Student: The target is a Trm112 family protein from the TACK group.

Target sequence: MKRNMVEILACPMDKHHPLELFECGSDGDKVLEGALYCTECSRFYPIIDEIPVMLPDELRDKEEEMEFLKKNRESLPEKVTGSASPWHL

Starting nanobody, numbered sequentially along the chain: QGQLVESGGGLVQPGGSLRLSCADAGDSRKRAPMAWYRQAPGKERELVARIAHYGTTKYADFVKGRFTISRDNAKSTLYLQMNSLKPEDTAMYYCARERYGISIIIYWGQGTRVTVSA

Tutor: All structures and binding effects discussed here are inferred by computation, not measured.

Student: What does replacing the binder's glycine 101 with serine do?

Tutor: It is predicted to boost binding. In the CDR3 loop, Gly101 only grazes the target's Leu55 and Leu59, whereas serine rests against target Asp61 and hydrogen-bonds to it. The binder's neighbouring Tyr100 also gains hydrogen bonds to target Glu65 and the Asp61 backbone. A small hydroxyl group seems to suit this acidic patch, and the replacement is kept.

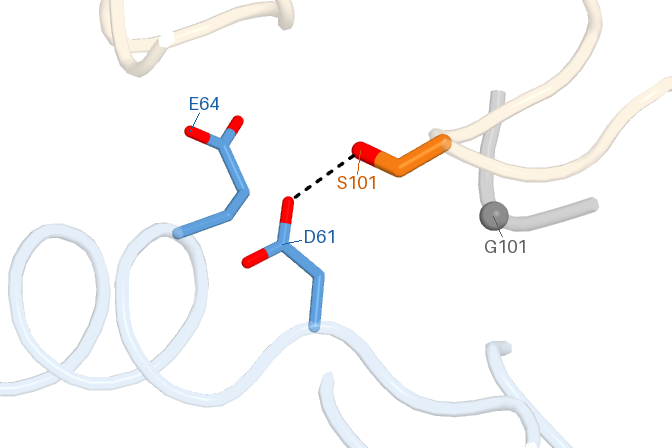
Glycine 101 to serine near target Asp61 and Glu64, with the old binder laid onto the new pose, the old residue gray, the new one orange and target residues blue. In every panel, a dashed line is a polar contact in that particular model; some don't hold up in repeat predictions, and the text doesn't count them.

Student: What about tyrosine 100 to glutamate?

Tutor: That design is predicted to bind far worse. Tyr100 lies against the target's Val53 and Leu55 while making those hydrogen bonds. The variant cannot be placed reliably, so its contacts are unknown, but trading an aromatic ring for a negative charge near acidic residues plausibly costs packing and adds repulsion.

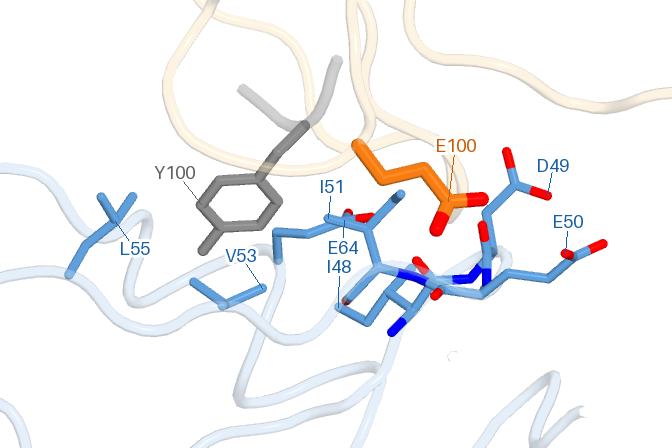
Tyrosine 100 to glutamate, overlaid on the earlier pose near target Ile48, Asp49, Val53 and Leu55.

Student: And tyrosine 100 to alanine, together with serine 103 to tyrosine?

Tutor: The pair comes out ahead in the prediction and becomes the best design so far. Ala100 gives up the tyrosine's contacts and settles against target Ile48. Further along CDR3, Ser103 has no consistent partner, but the longer Tyr103 lies against target Asp61 and hydrogen-bonds to it. The binder's Ile102 also gains contact with target Ile51. Neither replacement can take the credit alone.

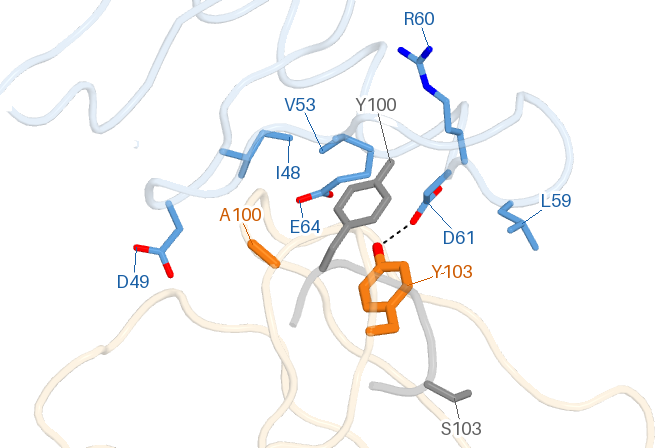
Tyrosine 100 to alanine and serine 103 to tyrosine, with target Ile48, Val53 and Asp61.

Student: How do arginine 31 to lysine and isoleucine 102 to methionine fare?

Tutor: Together they are predicted to diminish binding, so neither stays. In CDR1, lysine leaves a positive charge near target Lys71, just as arginine does. Ile102 touches the target's Ile51 and Leu55, but methionine keeps only Ile51. The binder's Ala100 and Tyr103 lose their packing too, so the stiffer, branched isoleucine may seat CDR3 better.

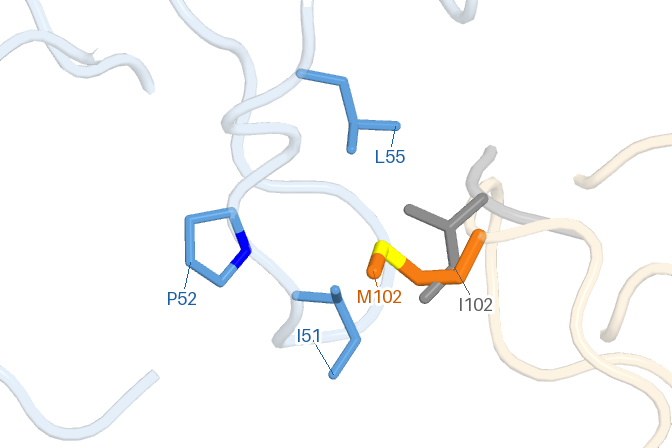
Isoleucine 102 to methionine beside target Ile51, Pro52 and Leu55.

Student: What happens with alanine 32 to serine?

Tutor: This design is predicted to bind better, and Ser32 is carried forward. Either side chain at this CDR1 position only brushes target Asp49. Elsewhere, the binder's Thr56 gains packing against target Glu64, while its Arg29 loses a salt bridge to Asp49. These contacts do not clearly explain the gain.

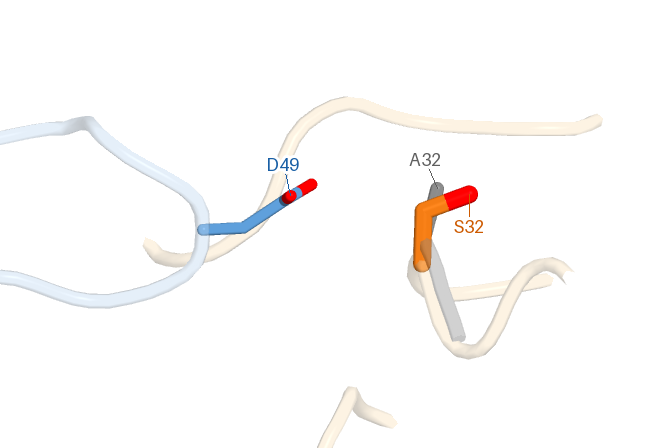
Alanine 32 to serine beside target Asp49.

Student: In CDR2, what about tyrosine 54 to histidine with threonine 56 to arginine?

Tutor: They come out far behind in the prediction. Tyr54 nestles among the target's Ile48, Glu64, Glu67, Phe68 and Lys71, with a hydrogen bond to Glu33 and a backbone hydrogen bond to Glu64. Thr56 touches target Glu63 and Glu64 and hydrogen-bonds to the latter. The variant has no dependable bound structure. Histidine may be too short for the tyrosine's site, or arginine too bulky despite its complementary charge.

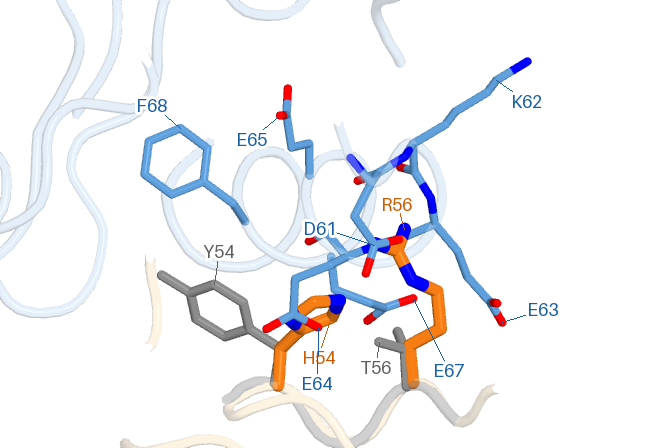
Tyrosine 54 to histidine and threonine 56 to arginine, overlaid on the earlier pose near target Glu63, Glu64, Glu67 and Phe68.

Student: And tyrosine 54 to asparagine with tyrosine 103 to arginine?

Tutor: Predicted binding is much worse, and the binder's placement becomes uncertain. Asparagine probably cannot fill the space of Tyr54 or reach target Glu33. Arginine could in principle pair with target Asp61, the hydrogen-bond partner of Tyr103, but its own effect cannot be separated here.

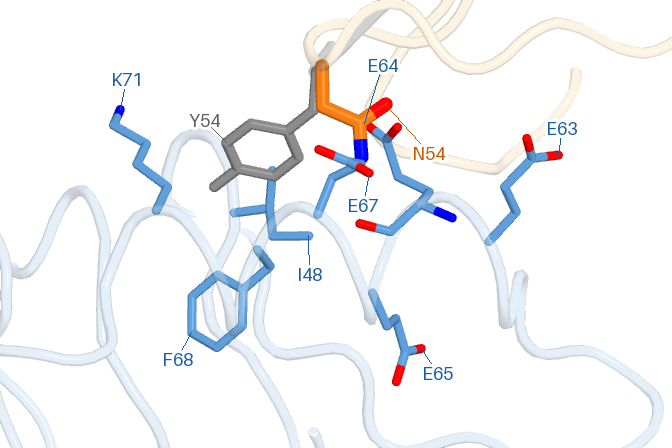
Tyrosine 54 to asparagine, overlaid on the earlier pose among target Ile48, Glu64, Phe68 and Lys71.

Student: What does arginine 99 to tyrosine do?

Tutor: It is predicted to diminish binding sharply. Arg99, in CDR3, has no lasting contact with the target, and the variant yields no trustworthy complex, so contacts offer no explanation. Arginine might support the loop's shape, or its charge might suit the largely acidic site.

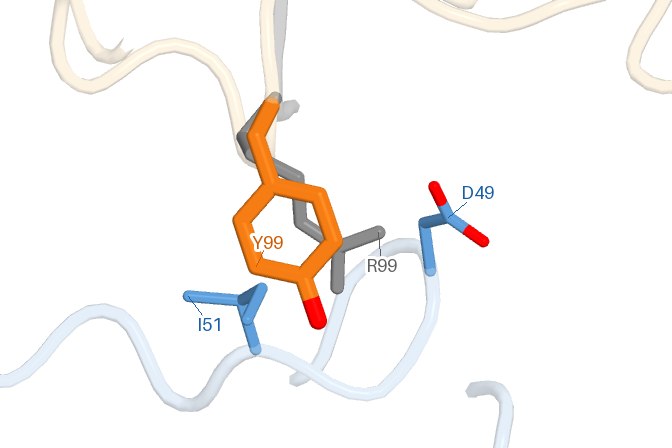
Arginine 99 to tyrosine, overlaid on the earlier pose near target Asp49 and Ile51.

Student: How about threonine 56 to valine plus arginine 99 to aspartate?

Tutor: That design falls far behind in the prediction, with no clear binding arrangement. Valine resembles threonine in shape but lacks a hydroxyl to hydrogen-bond with target Glu64. Aspartate reverses the charge at binder position 99. Either could be responsible.

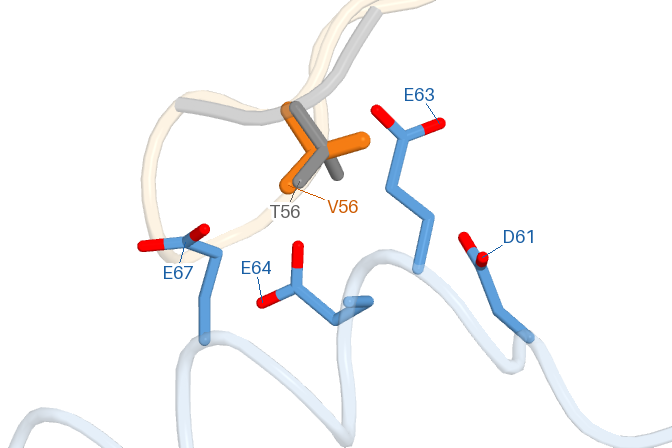
Threonine 56 to valine near target Asp61, Glu63, Glu64 and Glu67.

Student: And alanine 100 to tryptophan?

Tutor: It is predicted to bind far worse. Alanine touches only target Ile48, and tryptophan extends that to Ile51 and Val53. However, the binder's Tyr103 loses its hydrogen bond to target Asp61, and Thr56 its packing against target Glu64. The large ring seems to win local contact by disturbing the fit elsewhere.

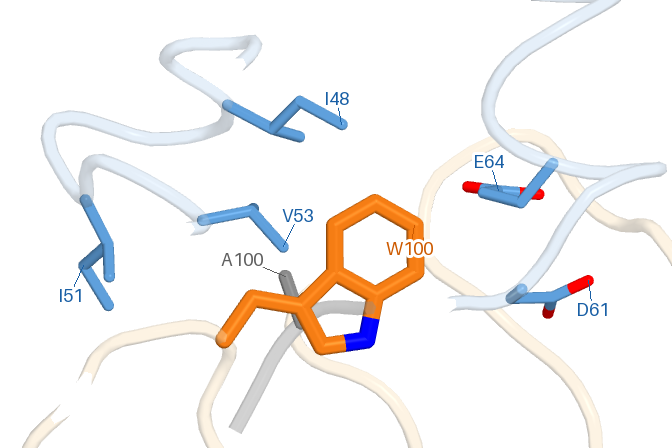
Alanine 100 to tryptophan near target Ile48, Ile51 and Val53, with the old binder laid onto the new pose.

Student: What follows from histidine 53 to tyrosine with tyrosine 54 to phenylalanine?

Tutor: They are predicted to diminish binding greatly, leaving the complex poorly defined. In CDR2, His53 rests on the target's Ile48 and Asp49 and makes a backbone hydrogen bond to Glu64. Tyrosine may crowd that spot, while phenylalanine at 54 keeps the ring but lacks the hydroxyl for target Glu33.

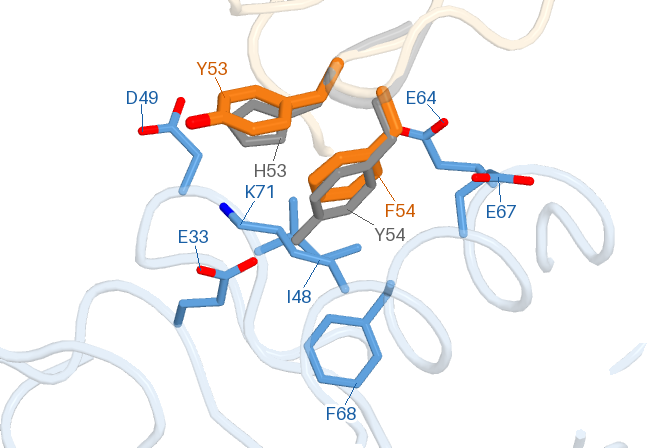
Histidine 53 to tyrosine and tyrosine 54 to phenylalanine, overlaid on the earlier pose near target Glu33, Ile48, Asp49 and Phe68.

Student: What about alanine 52 to lysine with tyrosine 54 to asparagine?

Tutor: The prediction puts this pair far behind and gives no reliable placement. Ala52, also in CDR2, sits against target Glu64. Lysine offers the opposite charge to that glutamate but may not have room. Losing the Tyr54 ring could equally account for the result.

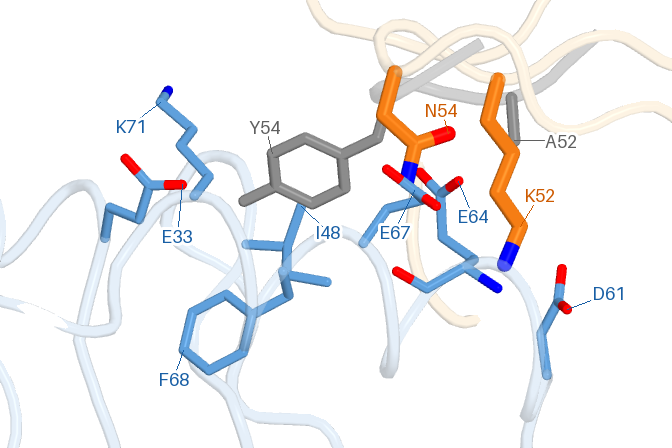
Alanine 52 to lysine and tyrosine 54 to asparagine, overlaid on the earlier pose near target Glu33, Asp61, Glu64 and Phe68.

Student: And histidine 53 to asparagine with lysine 58 to histidine?

Tutor: This design is predicted to bind much worse, and its contacts cannot be assigned. Asparagine offers less surface than His53 to the target's Ile48 and Asp49. Lys58, in CDR2, only skims target Asp61 in the best design so far, but a mostly neutral histidine could still forfeit some electrostatic attraction.

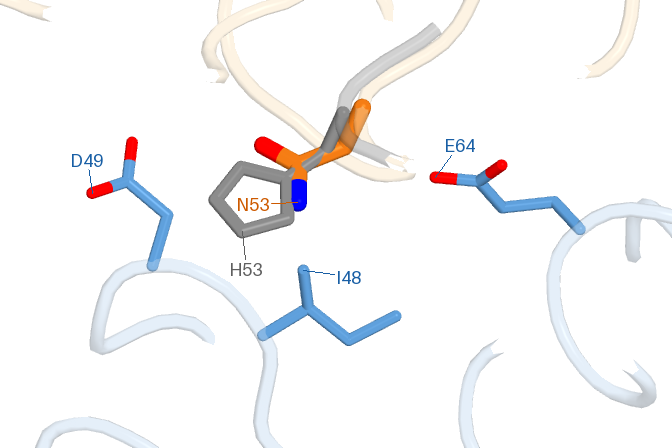
Histidine 53 to asparagine beside target Ile48, Asp49 and Glu64.

Student: How does tyrosine 54 to asparagine fare with serine 101 to glutamine?

Tutor: It comes out far behind in the prediction, without a settled position on the target. Ser101 by now only brushes the target's Ile48 and Val53, and glutamine adds bulk there. Every design lacking Tyr54 fares badly, which suggests that it matters, although each carries a second replacement.

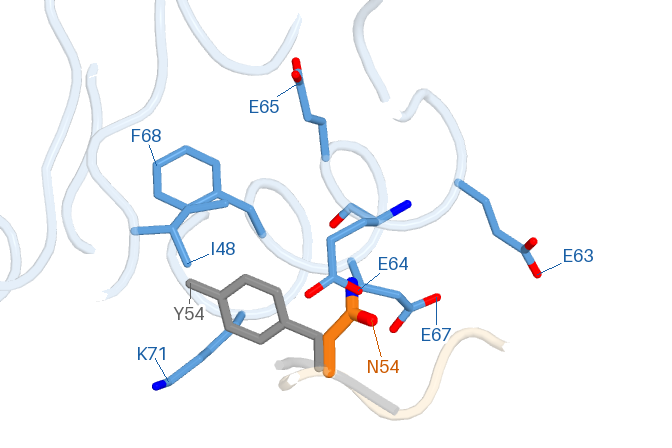
Tyrosine 54 to asparagine, overlaid on the earlier pose near target Ile48, Glu64, Glu67 and Phe68.

Student: What about alanine 100 to serine with serine 101 to glycine?

Tutor: These are predicted to boost binding, giving a new best design so far. Ser100 keeps the contact with target Ile48 and adds packing and a hydrogen bond with Asp49. Gly101 hardly meets the target, but the binder's Ile102 gains contact with target Val53 and Leu55. Glycine may let the loop settle, though the two effects are not separated. The earlier advantage of Ser101 comes with tyrosine at 100, so it may depend on its neighbours.

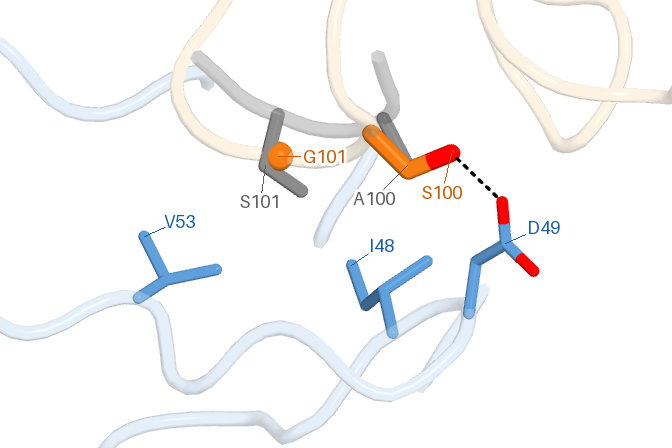
Alanine 100 to serine and serine 101 to glycine, with target Ile48, Asp49 and Val53.

Student: From there, what does glycine 101 to valine do?

Tutor: It is predicted to diminish binding steeply. Glycine's faint contacts with target Val53 and Leu55 give way to equally faint ones with Ile51 and Pro52. Meanwhile the binder's Ser100 loses its packing against target Ile48 and Asp49, and Thr56 against Glu64. A branched side chain probably forces a less suitable loop shape.

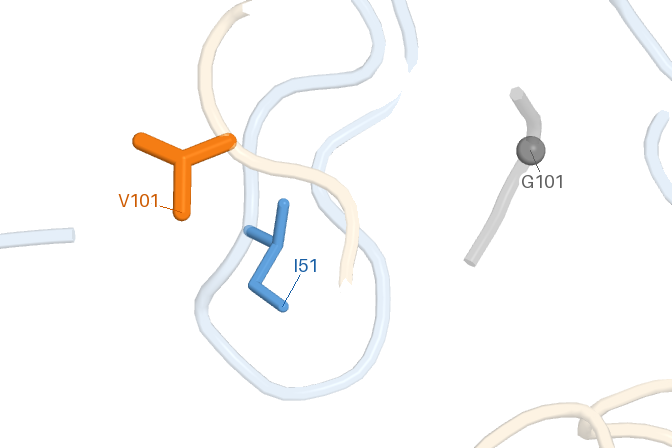
Glycine 101 to valine near target Ile51, with the old binder laid onto the new pose.

Student: And alanine 52 to valine with serine 100 to glycine?

Tutor: That design is predicted to bind far worse. Val52 still touches target Glu64, but Gly100 loses the serine's close packing and its hydrogen bond to target Asp49. Glu64 also changes partners, trading hydrogen bonds with the binder's Thr56 and Tyr54 backbone for ones with Tyr103 and the Gly101 backbone. Binder Arg99 now meets target Ile51. The new CDR3 contacts apparently do not make up for the losses.

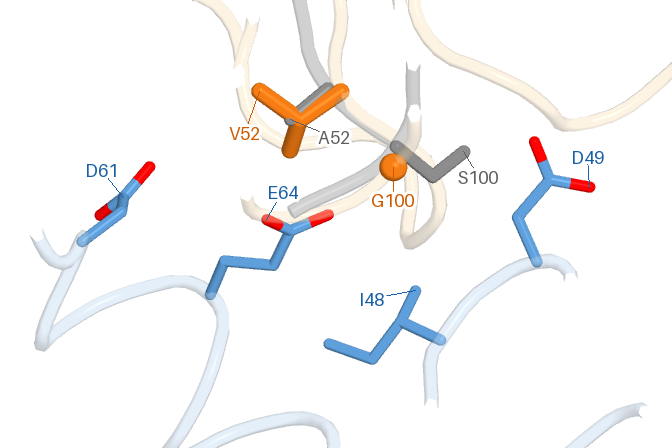
Alanine 52 to valine and serine 100 to glycine, with target Ile48, Asp49, Asp61 and Glu64.

Student: Which design is best overall?

Tutor: The one that differs from the start by alanine 32 to serine, tyrosine 100 to serine and serine 103 to tyrosine, with glycine back at 101. It is predicted to bind far better than the starting nanobody, and its interface is modelled with confidence.

Its sequence is: QGQLVESGGGLVQPGGSLRLSCADAGDSRKRSPMAWYRQAPGKERELVARIAHYGTTKYADFVKGRFTISRDNAKSTLYLQMNSLKPEDTAMYYCARERSGIYIIIYWGQGTRVTVSA

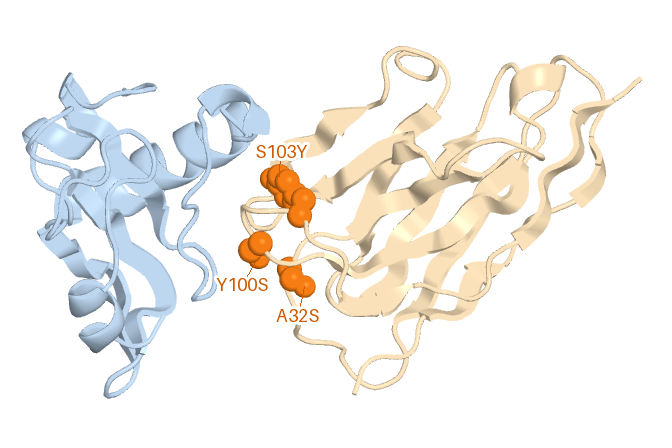
The whole final complex, with the target pale blue, the binder pale orange and side chains that differ from the start as orange spheres.

Student: So what does this target want from a binder?

Tutor: The predictions favor hydrogen-bond donors for its acidic residues and closely fitting side chains for its hydrophobic ones. In CDR2, that means a small Ala52 and a hydroxyl-bearing Thr56 against target Glu64, the His53 ring over target Ile48 and Asp49, and a positive Lys58 forming a salt bridge with target Asp61. Tyr54 supplies both a ring for the site around target Phe68 and a hydroxyl for Glu33.

In CDR3, they favor a small, polar Ser100 for target Asp49, a flexible Gly101 beside it, a hydrophobic Ile102 across target Ile51, Val53 and Leu55, and Tyr103 reaching target Asp61. The binder's Ser32 and Arg99 are preferred too, for reasons the contacts leave open.

They disfavor glutamate or tryptophan at binder position 100, valine at 101 and, on the evidence of paired replacements only, disturbing CDR2. Extra bulk or an opposite charge is no guarantee of better predicted binding, because the surrounding contacts also have to fit.